User: How does a binder grip a surface where small greasy patches sit among charges of both signs? The target is the putative glycosyltransferase EpsH, and the binder is a nanobody.
Target sequence: MISVVVPTYNEEQNIERCLASLADQTVPRDTYEIIVVDGDSKDRTRELAEPLADKVFIQTSKRVGGARNDGAMAARGDIVATTDADCILPRDWVERIERNFAERDIVQLYGTVYPIEDSFRNRLSLLGANTFSRLGYHTRTIYFTLGCNTAFDREAFVRAGMYRCIDAGDDLEIAQRMRKLGKVYLDPGLKVGFSMRRYQQFGTLKSLWEWFYIVLRGGEAGGATYTQREYK
Starting nanobody: EVQLVESGGGLVQAGGSLRLSCAASGFIISSNIKTWYRQAPGKEREWVAAINYQGHTSYADSVKGRFTISRDNSKNTVYLQMNSLKPEDTAVYYCNVFVRDGRYGIEEYWGQGTQVTVSS

This is the structural model for those sequences.
């Protein structure tokens, strides 16, 4: 069984689209659960999430990593998958996660991204990000396990100590600890629709540089972190 | 082009019944999640019921046991059977759908709504 954790904060414009795509999967709806963990939104986010989720509650741990941890602790599934409230999930997303854990001896799975806001600039930006991520995986140097598109063996995730709930770099840091417990695997076919809305004002080169800079440092991205601007 | 057309609204006395329909064109209704919403004068739009592409149904607590969502895939239509109607059910009822655009895209569509008025 797969439990899907969706951290959210003030996403009334996006949460219904995300949860609708997640509720519309190739596997039967009753074989996985949807857990929305809200950062105490001030808009209609929780109200709009209720009809499409199995659980909706306000996070007690800090930051987006804390929301993912709170969701993992509330999960009934042996596999905990995470995404974000502004993402779109392809119809085969849950099926691919299920298949990878059934066919492989892994403790963490991650995938790639495609742009929701489809333009040549955005396609080029995410092609660069995906190529760098695949290179890091194949060279065994960096595992870009983006929180919007990763899944864990739940027991191993808890045993590893879960996310550290820091401003940035949670995604890279967790993969380093998970690698000590088992295999971390990249499935390039596990795709998620990634929102480029926060990068539209920066242009393509700056957006790519910001993404690479956060990834290359393996942690802190100054005071205005990528994660902090979108979550509590 | 995707279109949703609601029908079946009207005036009914408390305790009565109505059956709303949402006819879809431009997509196959069986392959998407479908939702009914309603909006009373001066209030926020609220969720009423949903049916996913596999036929799982869910309901708001205020209508559970009184309303039934269903679909007829051969007519590309979603229904809302409303029984034991109360004056509090007075609202404009909207059909909503999220339609897949290829493997990776999804888009939201709304109907124009149908008025339901329940007199005491």
């Amino acid at each position: 069984m797969i439990s899907v954790v969706v951290p959210t904060y003030n996403e009334e414009q996006n949460i219904e689209r995300c949860l609708a795509s997640l509720a519309d999967q190739t596997v039967p709806r009753d074989t996985y659960e949807i857990i929305v963990v809200d950062g105490d939104s001030k808009d209609r986010t929780r109200e709009l999430a209720e009809p499409l989720a199995d659980k909706v509650f306000i996070q007690t741990s800090k930051r987006v990593g804390g929301a993912r941890n709170d969701g993992a602790m509330a999960a009934r599934g042996d596999i905990v998958a995470t995404t974000d409230a502004d993402c779109i999930l392809p119809r085969d997303w849950v099926e691919r996660i299920e298949r990878n854990f059934a066919e492989r001896d892994i403790v963490q799975l991650y995938g790639t991204v495609y742009p929701i806001e489809d333009s040549f600039r955005n396609r080029l930006s995410l092609l660069g990000a995906n190529t760098f991520s695949r290179l890091g995986y194949h060279t065994r140097t960096i595992y870009f396990t983006l929180g919007c598109n990763t899944a864990f063996d739940r027991e191993a995730f808890v045993r590893a100590g879960m996310y550290r709930c820091i401003d940035a770099g949670d995604d890279l840091e967790i993969a380093q600890r998970m690698r000590k417990l088992g295999k971390v695997y990249l499935d390039p076919g596990l795709k998620v629709g990634f929102s480029m809305r926060r990068y539209q004002q920066f242009g393509t080169l700056k957006s790519l540089w910001e993404w690479f800079y956060i990834v290359l440092r393996g942690g802190e991205a100054g005071g205005a972190t990528y994660t902090q601007r979108e979550y509590k | 082009e995707v279109q949703l057309v609601e029908s079946g609204g009207g005036l009914v006395q408390a305790g009565g019944s109505l059956r709303l329909s949402c006819a879809a064109s431009g997509f196959i209704i069986s392959s998407n999640i479908k939702t009914w919403y309603r909006q009373a004068p001066g209030k926020e739009r609220e969720w009423v019921a949903a049916i996913n592409y596999q036929g799982h149904t869910s309901y708001a607590d205020s209508v559970k046991g009184r309303f039934t969502i269903s679909r007829d895939n051969s007519k590309n239509t979603v229904y809302l059977q409303m029984n034991s109607l109360k004056p509090e059910d007075t609202a404009v009822y909207y059909c909503n759908v999220f339609v897949r655009d290829g493997r990776y895209g999804i888009e939201e569509y709304w109907g124009q709504g149908t008025q339901v008025t329940v007199s005491s």

Advisor: It has to cover the greasy ground without stranding a charge. On the target, Ala20, Leu52, Ile88 and Pro90 offer greasy contact, while Glu16, Asp24, Glu47 and Glu50 are acidic and Arg17, Arg29, Arg44 and Arg91 are basic. In the starting model, the binder's Phe98 and Ile106, both in CDR3, cover Ala20 and Arg17, and its Arg100 reaches Asp24. The structures and the binding outcomes discussed here are all computed, not measured; no experiment has tested them. Numbering is sequential along each chain, not an antibody scheme.

User: Take the start as the current lead. The first candidate combines Gln54His in CDR2 with Arg100Lys and Ile106Met in CDR3. Would it be a stronger or a weaker candidate for binding the target?

Advisor: Weaker, by the prediction, so the lead stays as it was. In the lead, Arg100 hydrogen-bonds to the backbone of target Ser21, Asp24 and Leu89 and forms a salt bridge with Asp24. Ile106 packs against Arg17, Ala20, Ser21 and Ile88, while Gln54 has only marginal contact. The model finds no clear placement for the variant, so its contacts can't say which substitution does the harm. Lys100 keeps the positive charge, which evidently doesn't rescue the set.

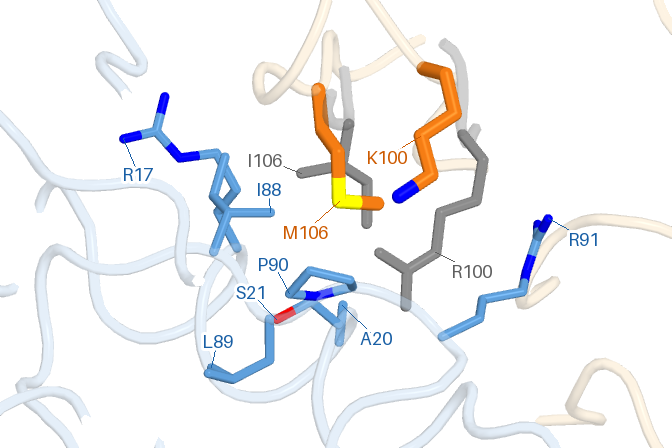
Arg100Lys and Ile106Met near target residues Arg17, Ala20, Ser21, Ile88 and Arg91, with old side chains gray, new ones orange and the target blue. Dashes in these pictures mark polar contacts in a single prediction; the text counts only contacts that most of the models share.

User: Next, His56Lys in CDR2 with Arg103Thr in CDR3. Would you expect this pair to loosen the binder's hold on the target?

Advisor: No, it is predicted to tighten it, and both substitutions carry forward. His56 only grazes target Arg29, whereas Lys56 hydrogen-bonds to the backbone of Glu50 and Ala53. Arg103 lies beside Pro90 and Arg91; Thr103 forms a backbone-to-backbone hydrogen bond with Arg91. Removing a positive charge from beside Arg91 probably helps, though the pair isn't separated. The whole binder also shifts, giving its Trp47 packing on Glu47 and Leu48.

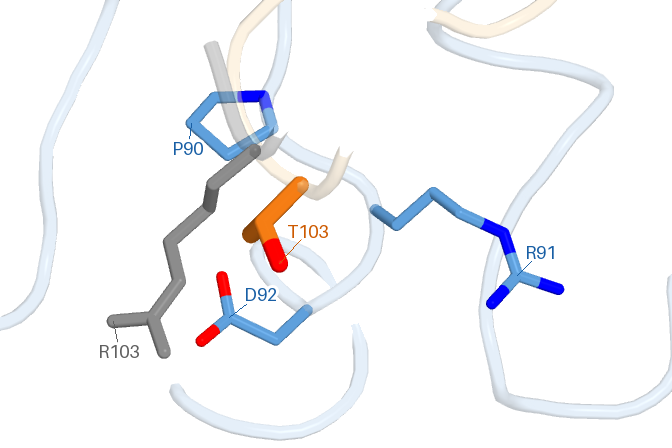
Arg103Thr beside target residues Pro90, Arg91 and Asp92.

User: On that new lead, try Ile33Pro in CDR1 and Gln54Arg in CDR2. In which direction does affinity for the target shift?

Advisor: Neither direction; predicted affinity is about unchanged, and the lead stays. Pro33 packs on target Leu52 just as Ile33 does. Arg54 gains a salt bridge with the target's Asp54, where Gln54 has only faint contact. A salt bridge at a watery surface often repays little more than the cost of stripping water from the charges, which may be why this one adds nothing visible.

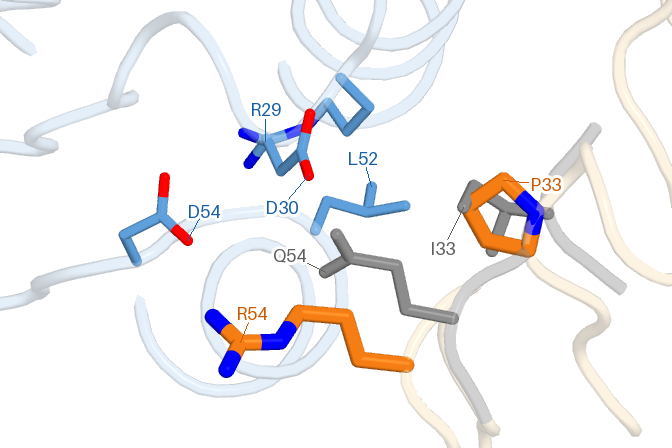
Ile33Pro and Gln54Arg near target residues Arg29, Leu52 and Asp54.

User: Now Thr35Ile in CDR1 and Ser58Glu in CDR2. Stronger or weaker?

Advisor: Neither; the candidate is predicted to be equivalent, and the lead is kept. Thr35 and Ile35 both have only slight contact, the first with target Glu16, the second with Leu52. Ser58 and Glu58 both pack on Pro51. Elsewhere, Trp47 gains a hydrogen bond to the backbone of Glu47 while Tyr53 loses one to Arg29. With so little net change in contacts, a level result is unsurprising.

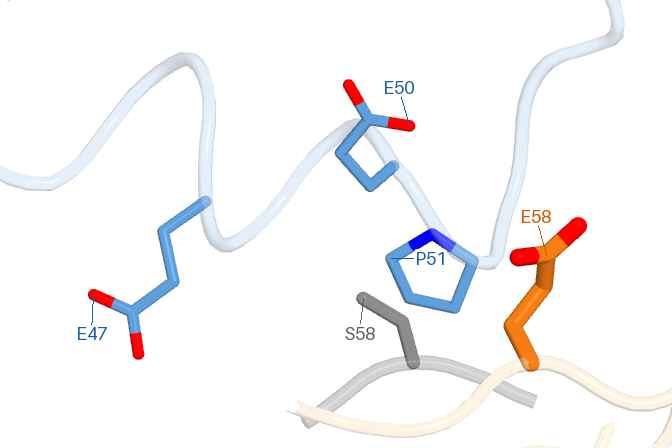
Ser58Glu near target residues Glu47, Glu50 and Pro51.

User: What about Tyr53Phe in CDR2 with Arg100Asp in CDR3? Would that loosen the hold?

Advisor: Yes, by a large margin in the prediction, and the lead stands. Tyr53 hydrogen-bonds to target Arg29 and packs on it; Phe53 has no hydroxyl to do the former. Arg100 pairs with Asp24, so Asp100 would put a negative charge where a positive one was wanted. That reversal is the likelier problem, but the model gives no clear placement and the two changes come together.

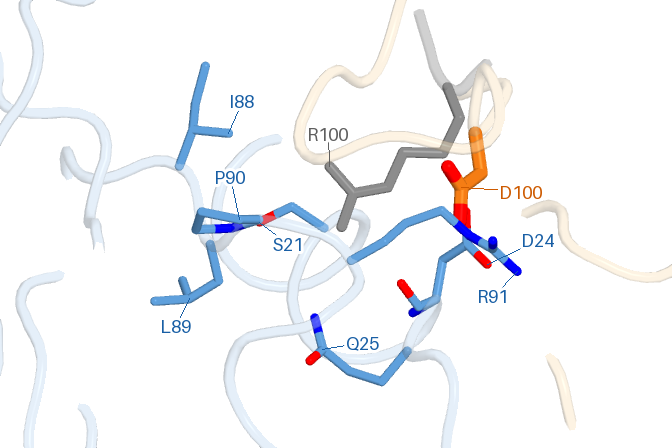
Arg100Asp, laid onto the earlier design's placement, near target residues Ser21, Asp24, Leu89 and Arg91.

User: Then Asn52Tyr in CDR2, with Phe98Arg and Arg100Ile in CDR3. Which way does affinity go?

Advisor: Downward, and far, by the prediction; nothing carries forward. Asn52 hydrogen-bonds to the backbone of target Pro51, Phe98 packs on Glu16, Arg17 and Ala20, and Arg100 holds its polar links around Asp24. The set puts a charge where a greasy ring sat and a greasy chain where a charge sat, a plausible reason for the collapse. Again no clear placement emerges, so the blame can't be divided.

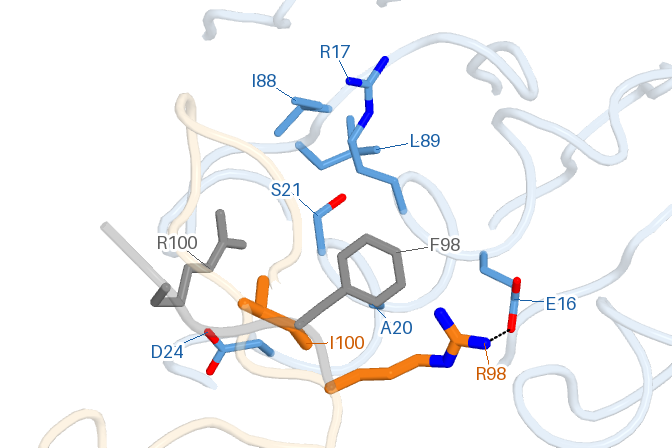
Phe98Arg and Arg100Ile near target residues Glu16, Arg17, Ala20 and Asp24.

User: Consider Ser31Thr in CDR1 and Ser58Gly in CDR2. Stronger or weaker?

Advisor: Stronger, according to the prediction, and both substitutions join the lead. The contacts don't explain it. Ser31 has slight contact with target Ala23 and Asp24, and Thr31 has none that lasts. Ser58 packs on Pro51, while Gly58 only brushes it. Neither residue can be credited separately.

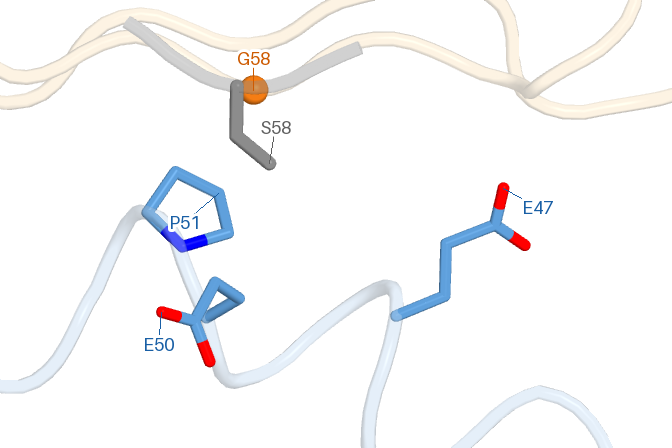
Ser58Gly near target residues Glu47, Glu50 and Pro51.

User: On this lead, Phe98Tyr and Arg100Tyr, both in CDR3. Would they loosen the hold?

Advisor: Yes, it is expected to loosen, and the lead is unchanged. Tyr98 packs on the same target residues as Phe98: Glu16, Arg17 and Ala20. Tyr100 keeps hydrogen bonds to the backbone of Ser21 and Leu89 and adds one to Gln25, but gives up Arg100's hydrogen bond and salt bridge to Asp24. Losing a positive charge beside that acid is the likely cost, even though Lys56 gains a salt bridge with Glu50.

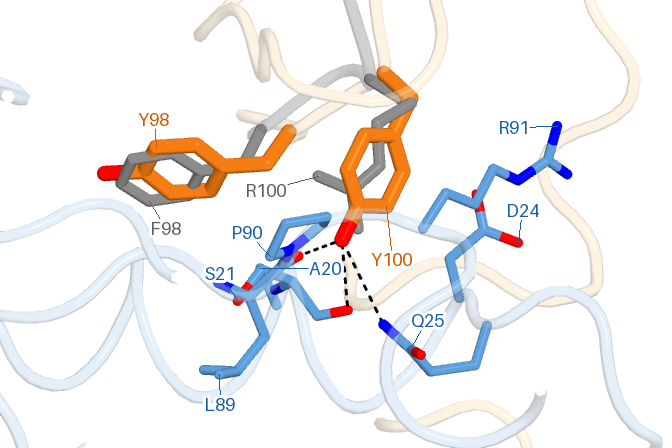
Phe98Tyr and Arg100Tyr near target residues Ala20, Asp24, Gln25 and Arg91.

User: Now three greasy swaps: Ile33Leu in CDR1, Phe98Ile and Ile106Val in CDR3. Which direction?

Advisor: Downward; predicted affinity drops a long way, and the lead stays. In the lead, all three residues pack on target Ala20; in the variant, none does. Leu33 packs on Glu16 and Leu52, Ile98 keeps only Glu16, and Val106 keeps Arg17 and Ile88. Greasy character alone seems not to be enough when the surface is left uncovered, though the three effects aren't separated.

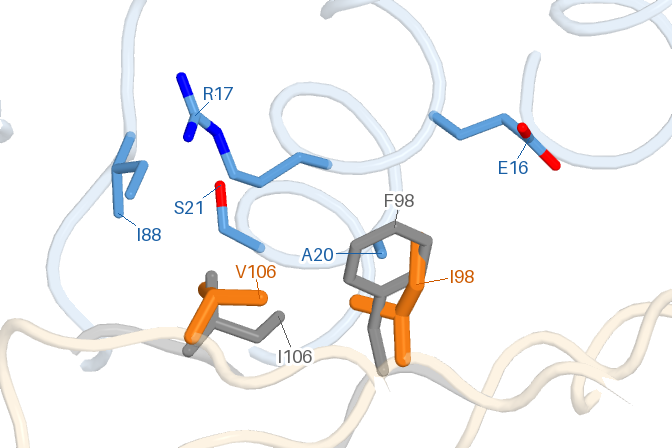
Phe98Ile and Ile106Val near target residues Glu16, Arg17, Ala20 and Ile88.

User: Try Tyr53Arg in CDR2, with Phe98Asp and Ile106Leu in CDR3. Stronger or weaker?

Advisor: Much weaker, by the prediction, so the lead is kept. Arg53 gains a salt bridge with target Asp24 and a hydrogen bond to the backbone of Ala23. Against that, Asp98 has only weak contact with Glu16, Arg17 and Ala20, where Phe98 packs firmly, and Leu106 loses Ala20. A small acidic side chain is a poor replacement for a ring on greasy Ala20 beside Glu16, which probably contributes.

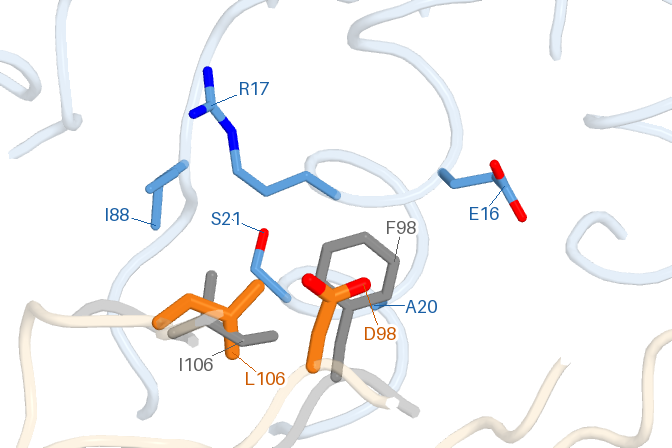
Phe98Asp and Ile106Leu near target residues Glu16, Arg17, Ala20 and Ile88.

User: Gln54Arg in CDR2 and Arg100Tyr in CDR3 next. Would that loosen the hold?

Advisor: Yes, the model expects a looser hold, and the lead stays. Arg54 makes only slight contact with target Asp30, without the salt bridge modelled for it earlier. Tyr100 again reaches Gln25 but loses the polar links to Asp24, the likelier source of the drop.

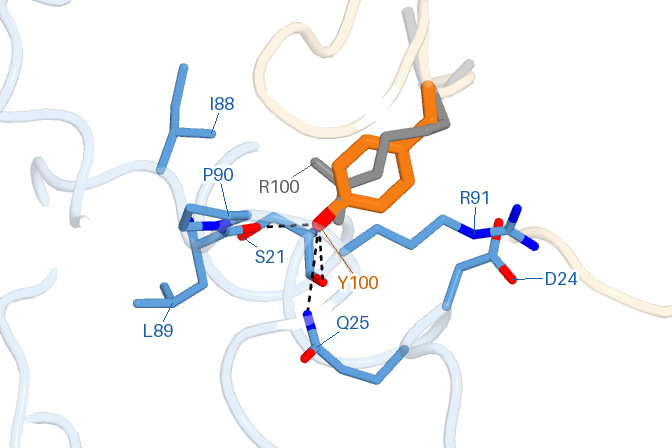
Arg100Tyr near target residues Ser21, Asp24, Gln25 and Arg91.

User: Then Ile33Ala in CDR1, Tyr53Ser in CDR2 and Phe98Tyr in CDR3. Which way does affinity shift?

Advisor: Upward; affinity is predicted to rise, and all three carry forward. On contacts alone this is puzzling. Ala33 and Ser53 touch the target less than Ile33 and Tyr53 do, and Tyr98 packs on Glu16, Arg17 and Ala20 as Phe98 does. Lys56 gains a salt bridge with Glu50, but Arg100 loses its own with Asp24, keeping the hydrogen bond to that residue's backbone. The gain belongs to the set.

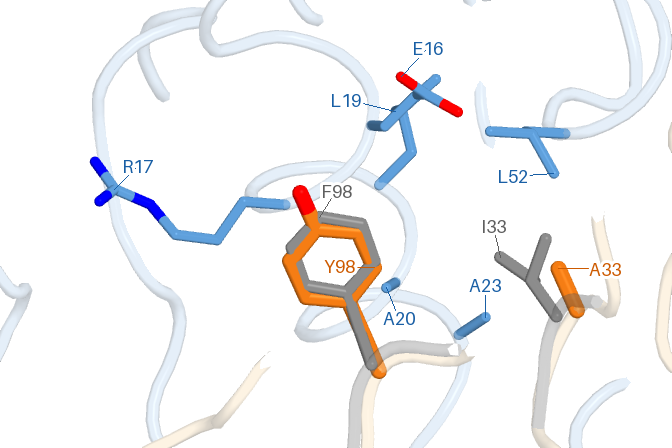
Ile33Ala and Phe98Tyr near target residues Glu16, Arg17, Ala20 and Leu52.

User: On this lead, Gly58Asn and Tyr59Val in CDR2 with Tyr104Trp in CDR3. Stronger or weaker?

Advisor: Far weaker, it is predicted, and the lead holds. Trp104 actually touches more of the target than Tyr104, adding Ile88, Ile116, Val192 and Gly193 to Pro90, Tyr114 and Lys191. But the binder shifts: Trp47 loses its packing on Glu47 and Leu48, and Asn52 its hydrogen bond to the backbone of Pro51. The bulkier Trp104 may force that move, though Asn58 and Val59 changed too.

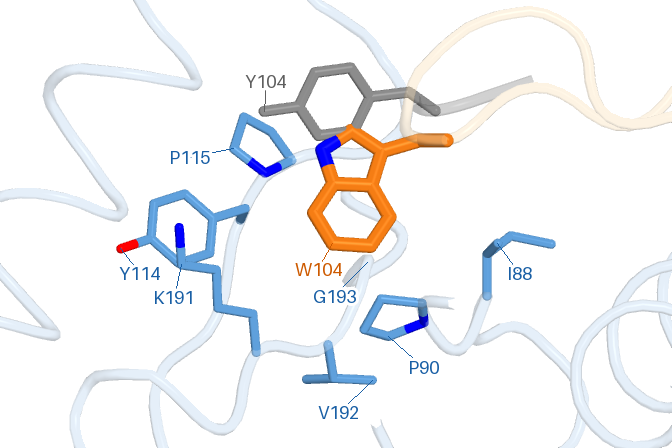
Tyr104Trp, with the old binder laid onto the new placement, near target residues Ile88, Pro90, Tyr114 and Lys191.

User: And Thr57Ala in CDR2 with Arg100Tyr in CDR3? Would that loosen the hold?

Advisor: Yes, severely, by the prediction, and the lead is retained. Thr57 only grazes target Pro51, so Ala57 gives up little direct contact. Arg100 hydrogen-bonds to the backbone of Ser21, Asp24 and Leu89, and replacing it is the more plausible harm. With no clear placement for the variant, that remains an inference.

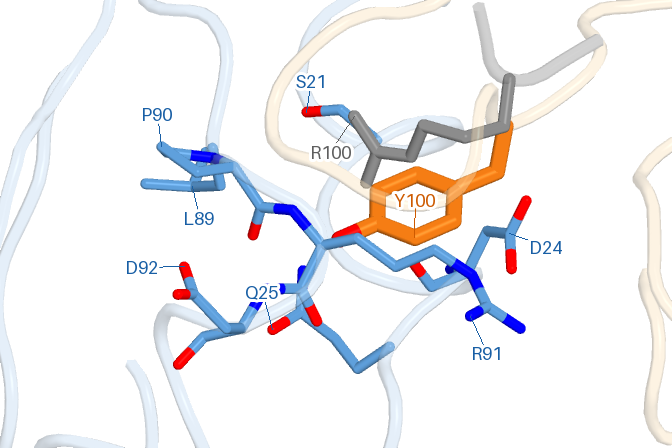
Arg100Tyr, laid onto the earlier design's placement, near target residues Ser21, Asp24, Leu89 and Arg91.

User: Which design ends up best overall?

Advisor: The lead that gained Ala33, Ser53 and Tyr98, which also carries Thr31, Lys56, Gly58 and Thr103. It is predicted to bind far better than the start.
Final design: EVQLVESGGGLVQAGGSLRLSCAASGFIISTNAKTWYRQAPGKEREWVAAINSQGKTGYADSVKGRFTISRDNSKNTVYLQMNSLKPEDTAVYYCNVYVRDGTYGIEEYWGQGTQVTVSS

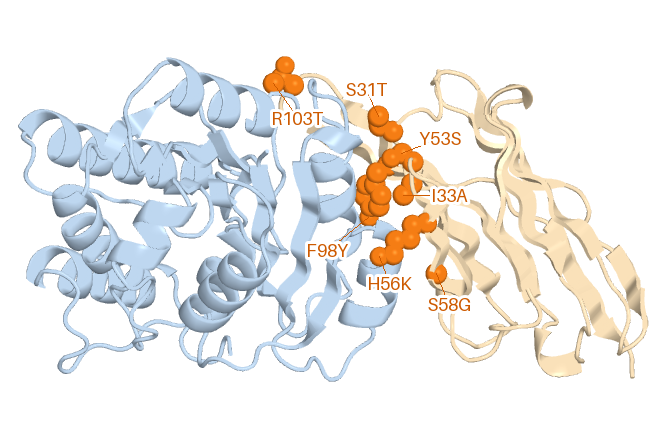
The whole final complex, with the target pale blue, the binder pale orange and the side chains that differ from the start as orange spheres.

User: So what does this target want from a binder?

Advisor: The predictions favor a CDR3 that combines greasy cover with one well-placed positive charge. Position 98 wants an aromatic ring over Ala20 and Arg17: Phe and Tyr both serve, while Ile, Asp and Arg appear only in losing sets. Position 106 favors Ile, since Met, Val and Leu all came in losing company. Position 100 favors Arg near Asp24; Lys, Asp, Ile and Tyr each lost, though never tested alone. Tyr104 looks better left in place than enlarged to Trp.

In CDR2, Lys56 suits the acidic and backbone groups around Glu50, and Asn52 is worth keeping for its link to Pro51. Thr103 arrived with Lys56, so they share that credit. Small residues are tolerated at 33, 53 and 58, perhaps even preferred, but the contacts don't show why. Avoid an acid at 98 or 100, and don't count on an extra salt bridge, as at 54, or on wider contact, as at 104, to improve binding by itself.